The target is a type II toxin-antitoxin system VapC family toxin from bacteria.

Target sequence: MITAVADSHVLNWYLSGDKPLSDSARQHLETTLTNRDQIAVSTISIVELIYLTEKGRIGSKILTSLTTDLSEANGLFKEIPLDIQVARAFTRIVHADIPEMFDRVIAATALMLNVPLITADHKIRAANIPTIW

Starting nanobody, numbered sequentially along the chain: QVQLVESGGGLVQAGGSLRLSCAASGATDNLGYMTWFRQAPGKEREFVAAVFLKTGIITYLPSVKGRFTISRDNAKNTVYLQMSSLKPEDTAVYYCGGLVRDPDDPGGFDYYWGQGTQVTVSS

Modelled complex:
């Protein structure tokens, strides 16, 4: 089953093995992997990682690692398309709570799937959305 | 339509305990999750804890993990927040929230909020 949605920063930190990932977020990801469950990744997060790779802000290995995992039958990550159902969930989030569009799409994905969002972003953590950090 | 009613707030000395309750009534069959949020004067609202009713997934604000426990009584549609080792920084209005899902539309849901219950932790 899907146990959480990861935002773009969490994806980058997990795949790179880099440090800002919290103990609770790491534990949730590792428990999900151990149970052979999955973490949802929005298509918009994949687009953001491509953009950051093109700008040289992250190494190309991050995107390669993600696309390899997505192609594996037992991979940790599952892509969730930005479709009309996610767009309907998007309209239910108050703009003032999450004004940044990419964050609002990722939050809408979590609400549609009825799972928590793994995020360090304090504005999202102040919104009406269960989070892990 | 769902109504959420909090109770159990009050004044307690540091190190003490309180148990908050949130009773859900009305059209509760499609509750996806229930939450606790809190807001101290002059601060942003802060997520405290959630329980996802179908999966049993529970999440906590890091600063309360190990001190607070969220639990539920499905027979009464009630969620509890057991707070222990309370600190003055836990002083806030605590709000119960709930998300109700449309069973026919994954993108359809409504939020419901209680009116809040005051928790005051004195030194």

Every structure and change in binding described here comes from a computational model, not from experiment.

The first round makes the nanobody mutations F52→L in CDR2 and G107→Q in CDR3. F52 rests against the target's N114, V115, P116 and P130, while G107 forms a backbone-to-backbone hydrogen bond with A89 on a target helix. The pair is strongly disfavored by the calculation. The variant cannot be placed reliably on the target, so there are no new contacts to read, and either mutation could be responsible.

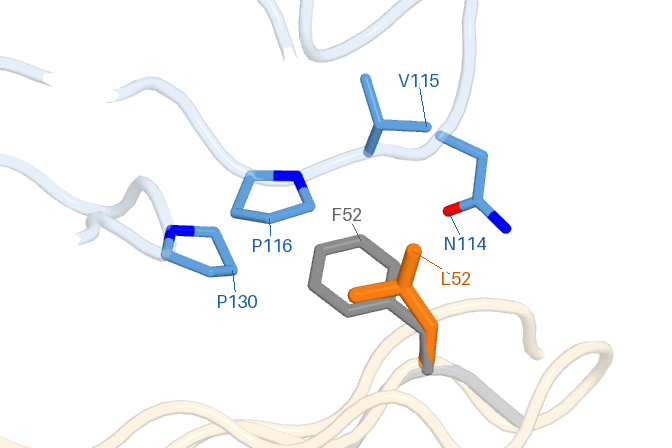
F52→L, laid onto the parent's pose beside N114, V115, P116 and P130, with the old side chain gray, the new one orange and target residues blue. Only one of the repeated predictions is pictured each time, with dashes for its possible hydrogen bonds; a bond that most other predictions lack is treated as absent in the text.

Next come Y33→K in CDR1 and T55→L in CDR2. Y33 lies against the target's L111 and P130 and hydrogen-bonds to the backbone of N128, and T55 touches the target's M1. The modelled interface deteriorates badly. Again the binding geometry is uncertain. A charged lysine may suit that nonpolar patch poorly, though T55→L could also contribute.

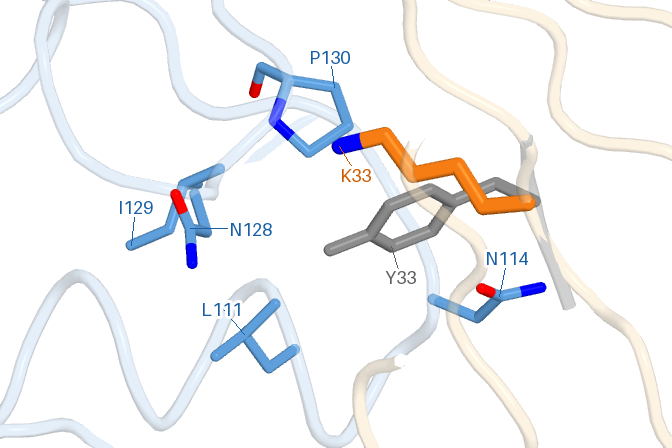
Y33→K, laid onto the parent's pose near the target's L111, N128 and P130.

Round three makes the single mutation G107→A, at the glycine that hydrogen-bonds to the target's A89. This variant is a better predicted binder. A107 nestles against the target's R88 and A89, while its nanobody neighbor P106 loosens its contact with Q85. The added methyl group probably fills a small space against the helix, and alanine may also make the loop less flexible. G107→A joins the parent sequence.

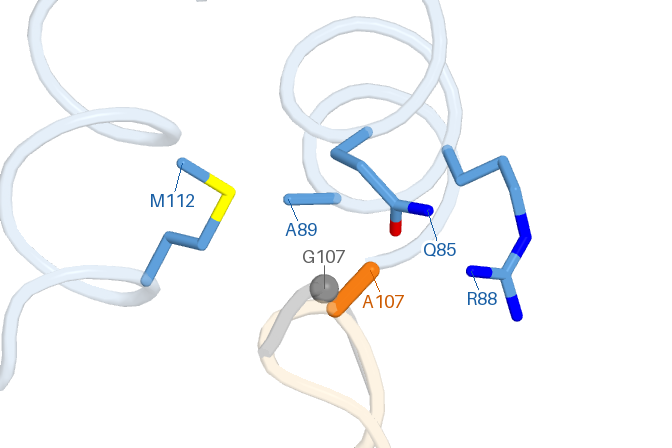
G107→A beside the target's Q85, R88, A89 and M112.

Round four pairs F52→L with R101→S in CDR3. F52 covers the target's N114 to P116 and P130, and R101 leans on N114 while hydrogen-bonding to the backbone of L111 and M112. The variant comes out far behind in the prediction. L52 keeps only P116, S101 merely grazes N114, and the nanobody's Y33 shifts from L111 and N128 toward N114. Both replacements are smaller and probably leave gaps around this target loop.

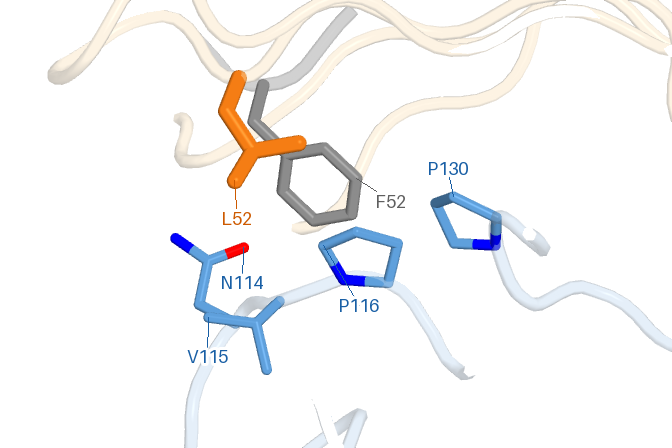
F52→L with the target's N114, V115, P116 and P130.

The fifth round combines Y33→G with L99→Q in CDR3. Y33 contacts the target's L111, N128 and P130, whereas L99 only brushes N114. The result is a much poorer predicted binder. G33 has no lasting contact with the target, and Q99 only skims L111 and N114. Removing the aromatic ring is the likelier cause, since it made far more contact than L99 did.

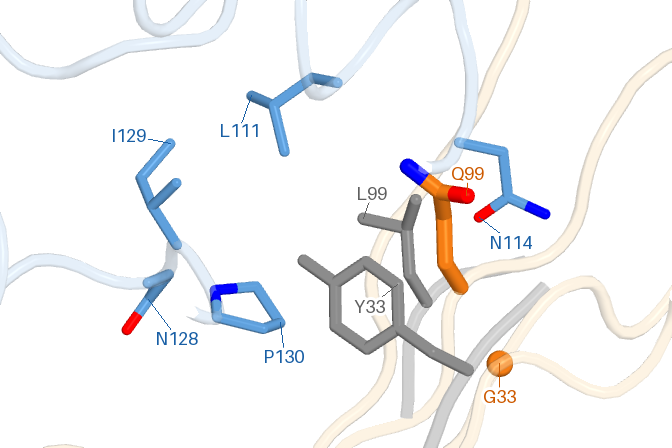
Y33→G and L99→Q near the target's L111, N114, N128 and P130.

Round six tries G32→Y in CDR1 and D110→Y in CDR3. The backbone of G32 hydrogen-bonds to the target's N114, and D110 forms a salt bridge with the target's R92. The calculation disfavors this pair by a wide margin. Y32 loses the hydrogen bond and makes only glancing contacts, and Y33 slides from the target's L111 and N128 toward I129 and T131. Y110 lies against R92 but cannot pair with its charge. Crowding in CDR1 and the missing salt bridge may both matter.

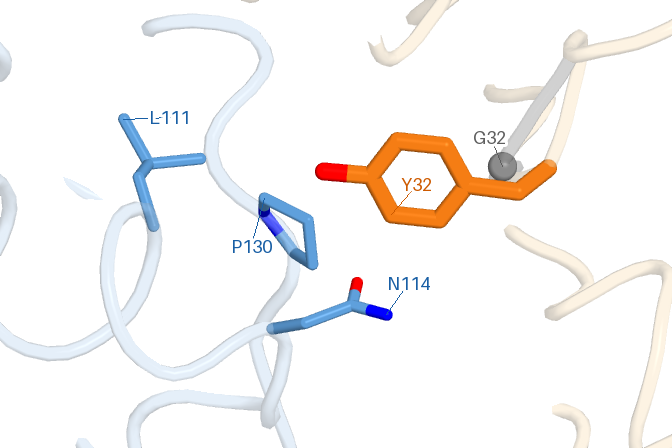
G32→Y near the target's L111, N114 and P130, with the old binder laid onto the new pose.

D105→V and A107→V follow, both in CDR3. D105 makes a salt bridge with the target's R88, and A107 sits against R88 and A89. In the prediction, the variant falls well behind its parent. V105 no longer holds the target, while V107 keeps alanine's contacts and adds Q85. That extra contact may be too little to replace the charge pair, or the branched valine may itself fit awkwardly.

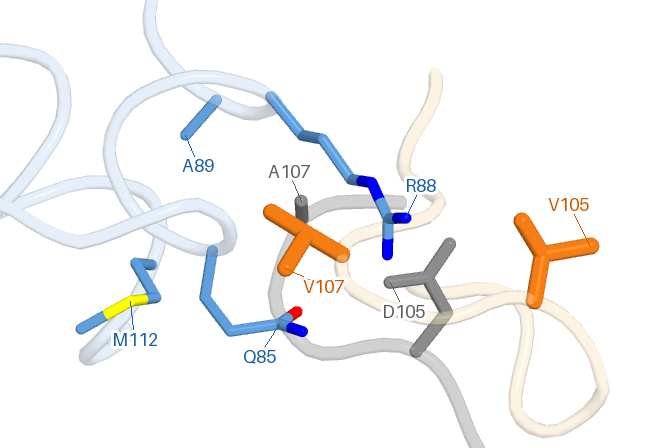
A107→V and D105→V beside the target's Q85, R88 and A89.

Round eight makes D105→T and P106→L. D105 is the charged partner of the target's R88, and P106 lightly touches Q85 and M112. The modelled interface deteriorates sharply. L106 settles against the target's Q85 and R88, but T105 makes no stable contact. Neither nonpolar valine nor polar threonine engages R88, which suggests that position 105 needs its negative charge. Losing the proline's rigidity could add to the cost.

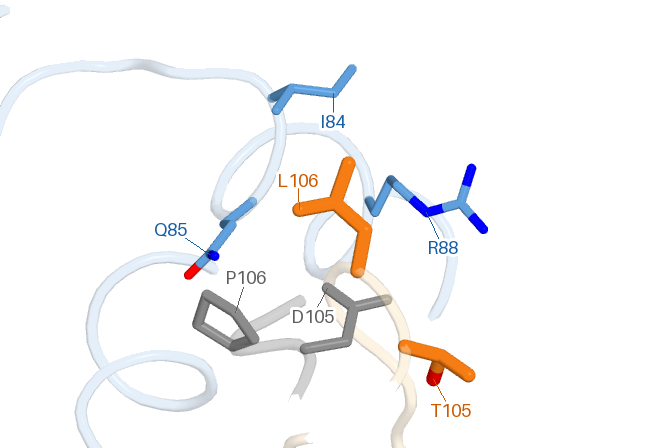
P106→L and D105→T near the target's Q85 and R88, with the old binder laid onto the new pose.

In round nine the mutations are G32→N and F52→W. G32 bonds through its backbone to the target's N114, and F52 spans N114, V115, P116 and P130. This design is a far poorer predicted binder. N32 scarcely reaches N114, W52 retains only the prolines, and Y33 again leaves the target's L111 and N128. Phenylalanine may be the best size here, since leucine and tryptophan both cover less of the loop, although neither was tried alone.

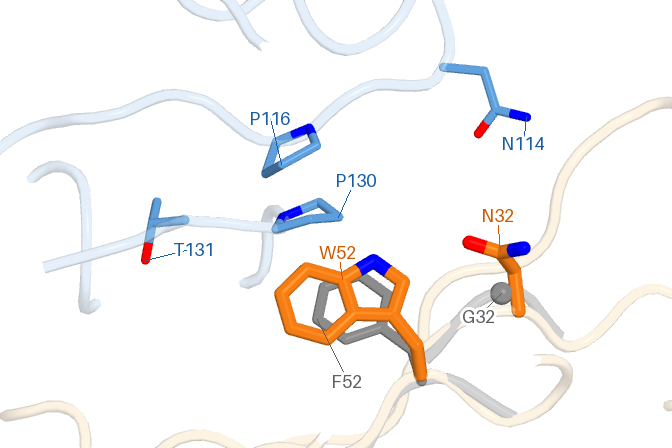
F52→W and G32→N near the target's N114, P116 and P130, with the old binder laid onto the new pose.

Round ten introduces Y33→F and T55→S. Y33 sets its ring against the target's L111 and P130 and hydrogen-bonds to the N128 backbone, while T55 contacts M1. The calculation favors the pair. F33 keeps the L111 and P130 contacts without the hydrogen bond, and S55 only brushes M1. The ring therefore seems to matter more than the hydroxyl, but the contacts do not explain the gain or show which mutation supplies it. Both enter the parent sequence.

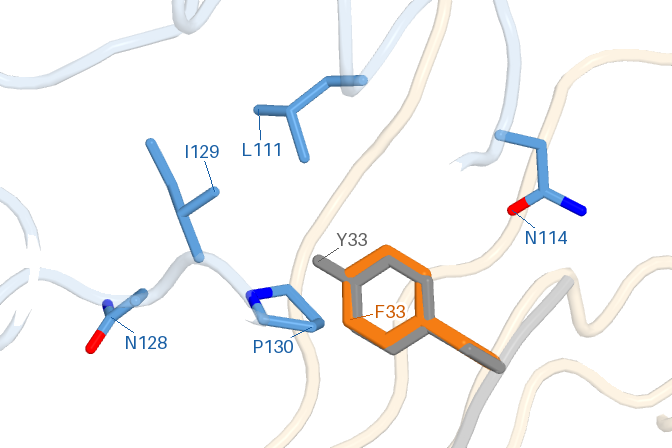
Y33→F beside the target's L111, N128 and P130.

The eleventh round tests L53→W in CDR2 with R101→Y. L53 has no persistent target contact, while R101 touches N114 and hydrogen-bonds to the backbone of L111 and M112. Predicted binding is essentially unchanged. W53 also stays clear of the target. Y101 keeps the L111 hydrogen bond and lies against L111 and N114, and the nanobody's D102 gains a salt bridge with R92. A long hydrogen-bond donor can apparently stand in for arginine. Neither mutation is kept.

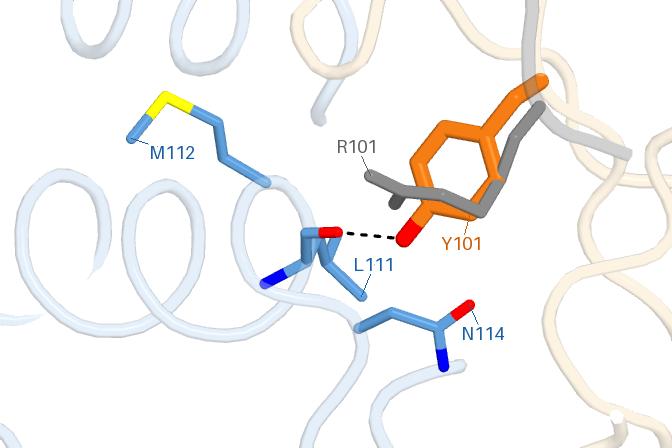
R101→Y with the target's L111, M112 and N114.

Round twelve brings F33→M and A107→Y. F33 contacts the target's L111 and P130, and A107 contacts R88 and A89. The variant is heavily disfavored by the calculation. M33 holds P130 but loses L111, and Y107 lies against Q85 and M112 instead of R88 and A89. Methionine probably cannot match the ring's breadth, and tyrosine may be too large for the space alanine occupies.

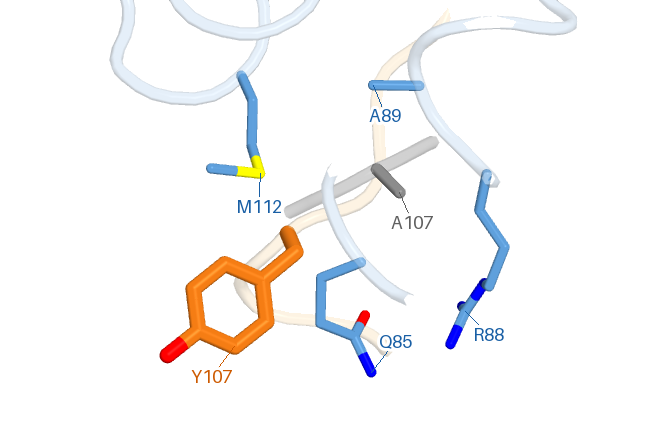
A107→Y among the target's Q85, R88, A89 and M112.

G32→H and R101→M make up round thirteen. G32 hydrogen-bonds to the target's N114, and R101 touches that same residue while bonding to the backbone of L111 and M112. The parent sequence remains far ahead in the prediction. H32 both touches and hydrogen-bonds to N114, but M101 only grazes L111 and M112. Methionine has length but no side-chain donor, which may explain the loss, though the added bulk at position 32 is also suspect.

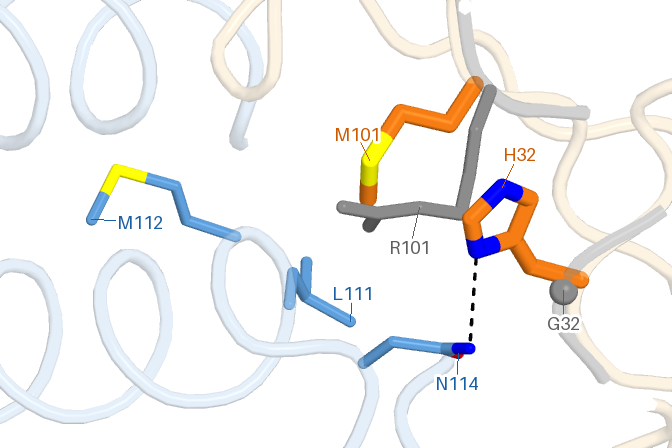
R101→M and G32→H near the target's L111, M112 and N114.

Round fourteen changes CDR3 with G108→D and Y111→I. G108 makes faint contact with the target's R92, while the nanobody's Y111 rests on N128 and hydrogen-bonds to its backbone. The modelled interface improves. D108 forms a salt bridge with R92, and I111 gives up N128 for the target's L111. Nearby, F109 gains contact with the target's M112, although R101 loses its bond to L111. The new charge pair and the nonpolar contacts could each help, and both mutations pass into the parent sequence.

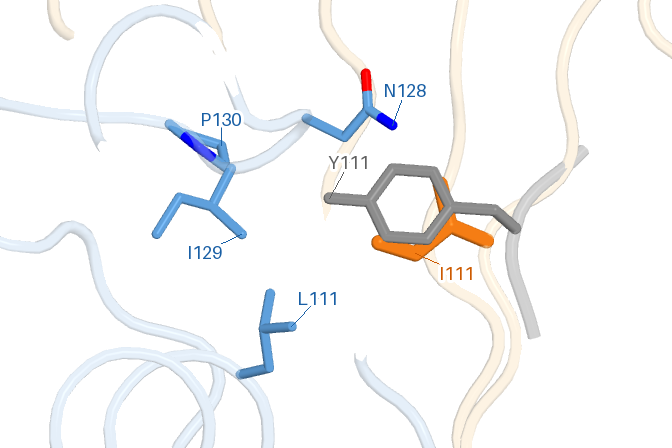
Y111→I near the target's L111, N128, I129 and P130.

Round fifteen makes G32→I alone, at the glycine whose backbone bonds to the target's N114. The variant comes out a long way behind in the prediction. I32 presses against N114 without that hydrogen bond, and R101 trades its bond to M112 for bonds to L111 and N114. This isolates position 32, where every replacement has been part of a much poorer design. The loop probably needs glycine's small size or its unusual backbone freedom.

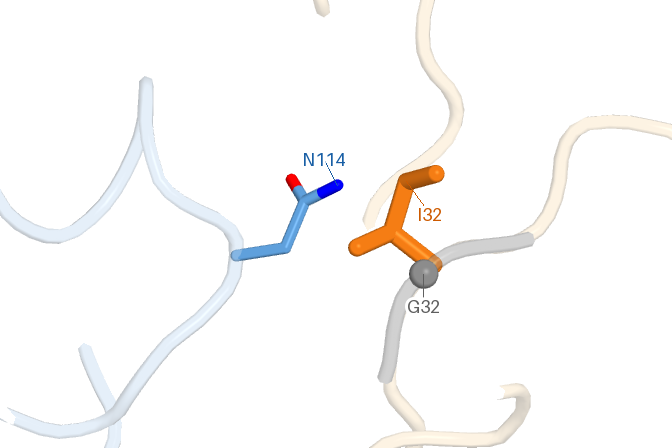
G32→I beside the target's N114.

Round sixteen makes F33→L and F109→L. F33 lies on the target's L111 and P130, while F109 in CDR3 contacts A89, R92, L111 and M112 and bonds to R92 through its backbone. The pair gives a much poorer predicted binder. L33 loses L111, as methionine did, and L109 loses A89 and M112. Leucine is nonpolar but probably too small to cover what either ring covered.

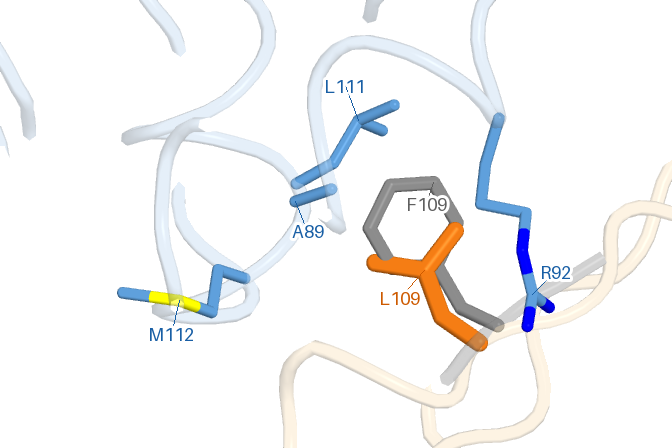
F109→L with the target's A89, R92, L111 and M112.

The best design overall comes from round fourteen and carries Y33→F, T55→S, G107→A, G108→D and Y111→I. It is a far better predicted binder than the starting nanobody, and its interface is modelled with confidence.

Final sequence: QVQLVESGGGLVQAGGSLRLSCAASGATDNLGFMTWFRQAPGKEREFVAAVFLKSGIITYLPSVKGRFTISRDNAKNTVYLQMSSLKPEDTAVYYCGGLVRDPDDPADFDIYWGQGTQVTVSS

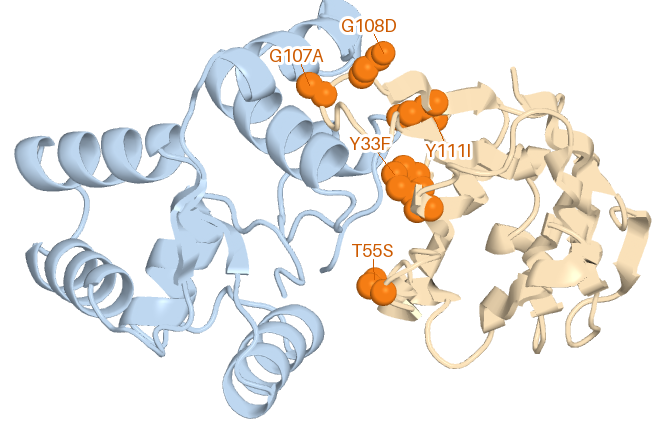
The final complex, with the target pale blue, the nanobody pale orange and side chains that differ from the start as orange spheres.

Against this target, the predictions favor aromatic rings on the nonpolar surfaces: the nanobody's F33 on L111 and P130, F52 across N114 to P116 and P130, and F109 between A89, R92, L111 and M112. They favor acidic residues opposite the target's arginines, with D105 facing R88 and D108 and D110 facing R92. Nanobody position 101 appears to need a long hydrogen-bond donor, arginine or tyrosine, to reach the target backbone around L111 and M112. Small residues suit the close approaches, with glycine at 32 and alanine at 107, while serine at 55 and isoleucine at 111 are compatible with the improved interface.

The calculations argue against any side chain at 32, bulk at 107, nonaromatic residues at 33 or 109, a smaller or larger residue at 52, and removing the charge at 105 or 110. The evidence is most direct for positions 32 and 107, which were mutated alone, and the other preferences are inferred from paired mutations.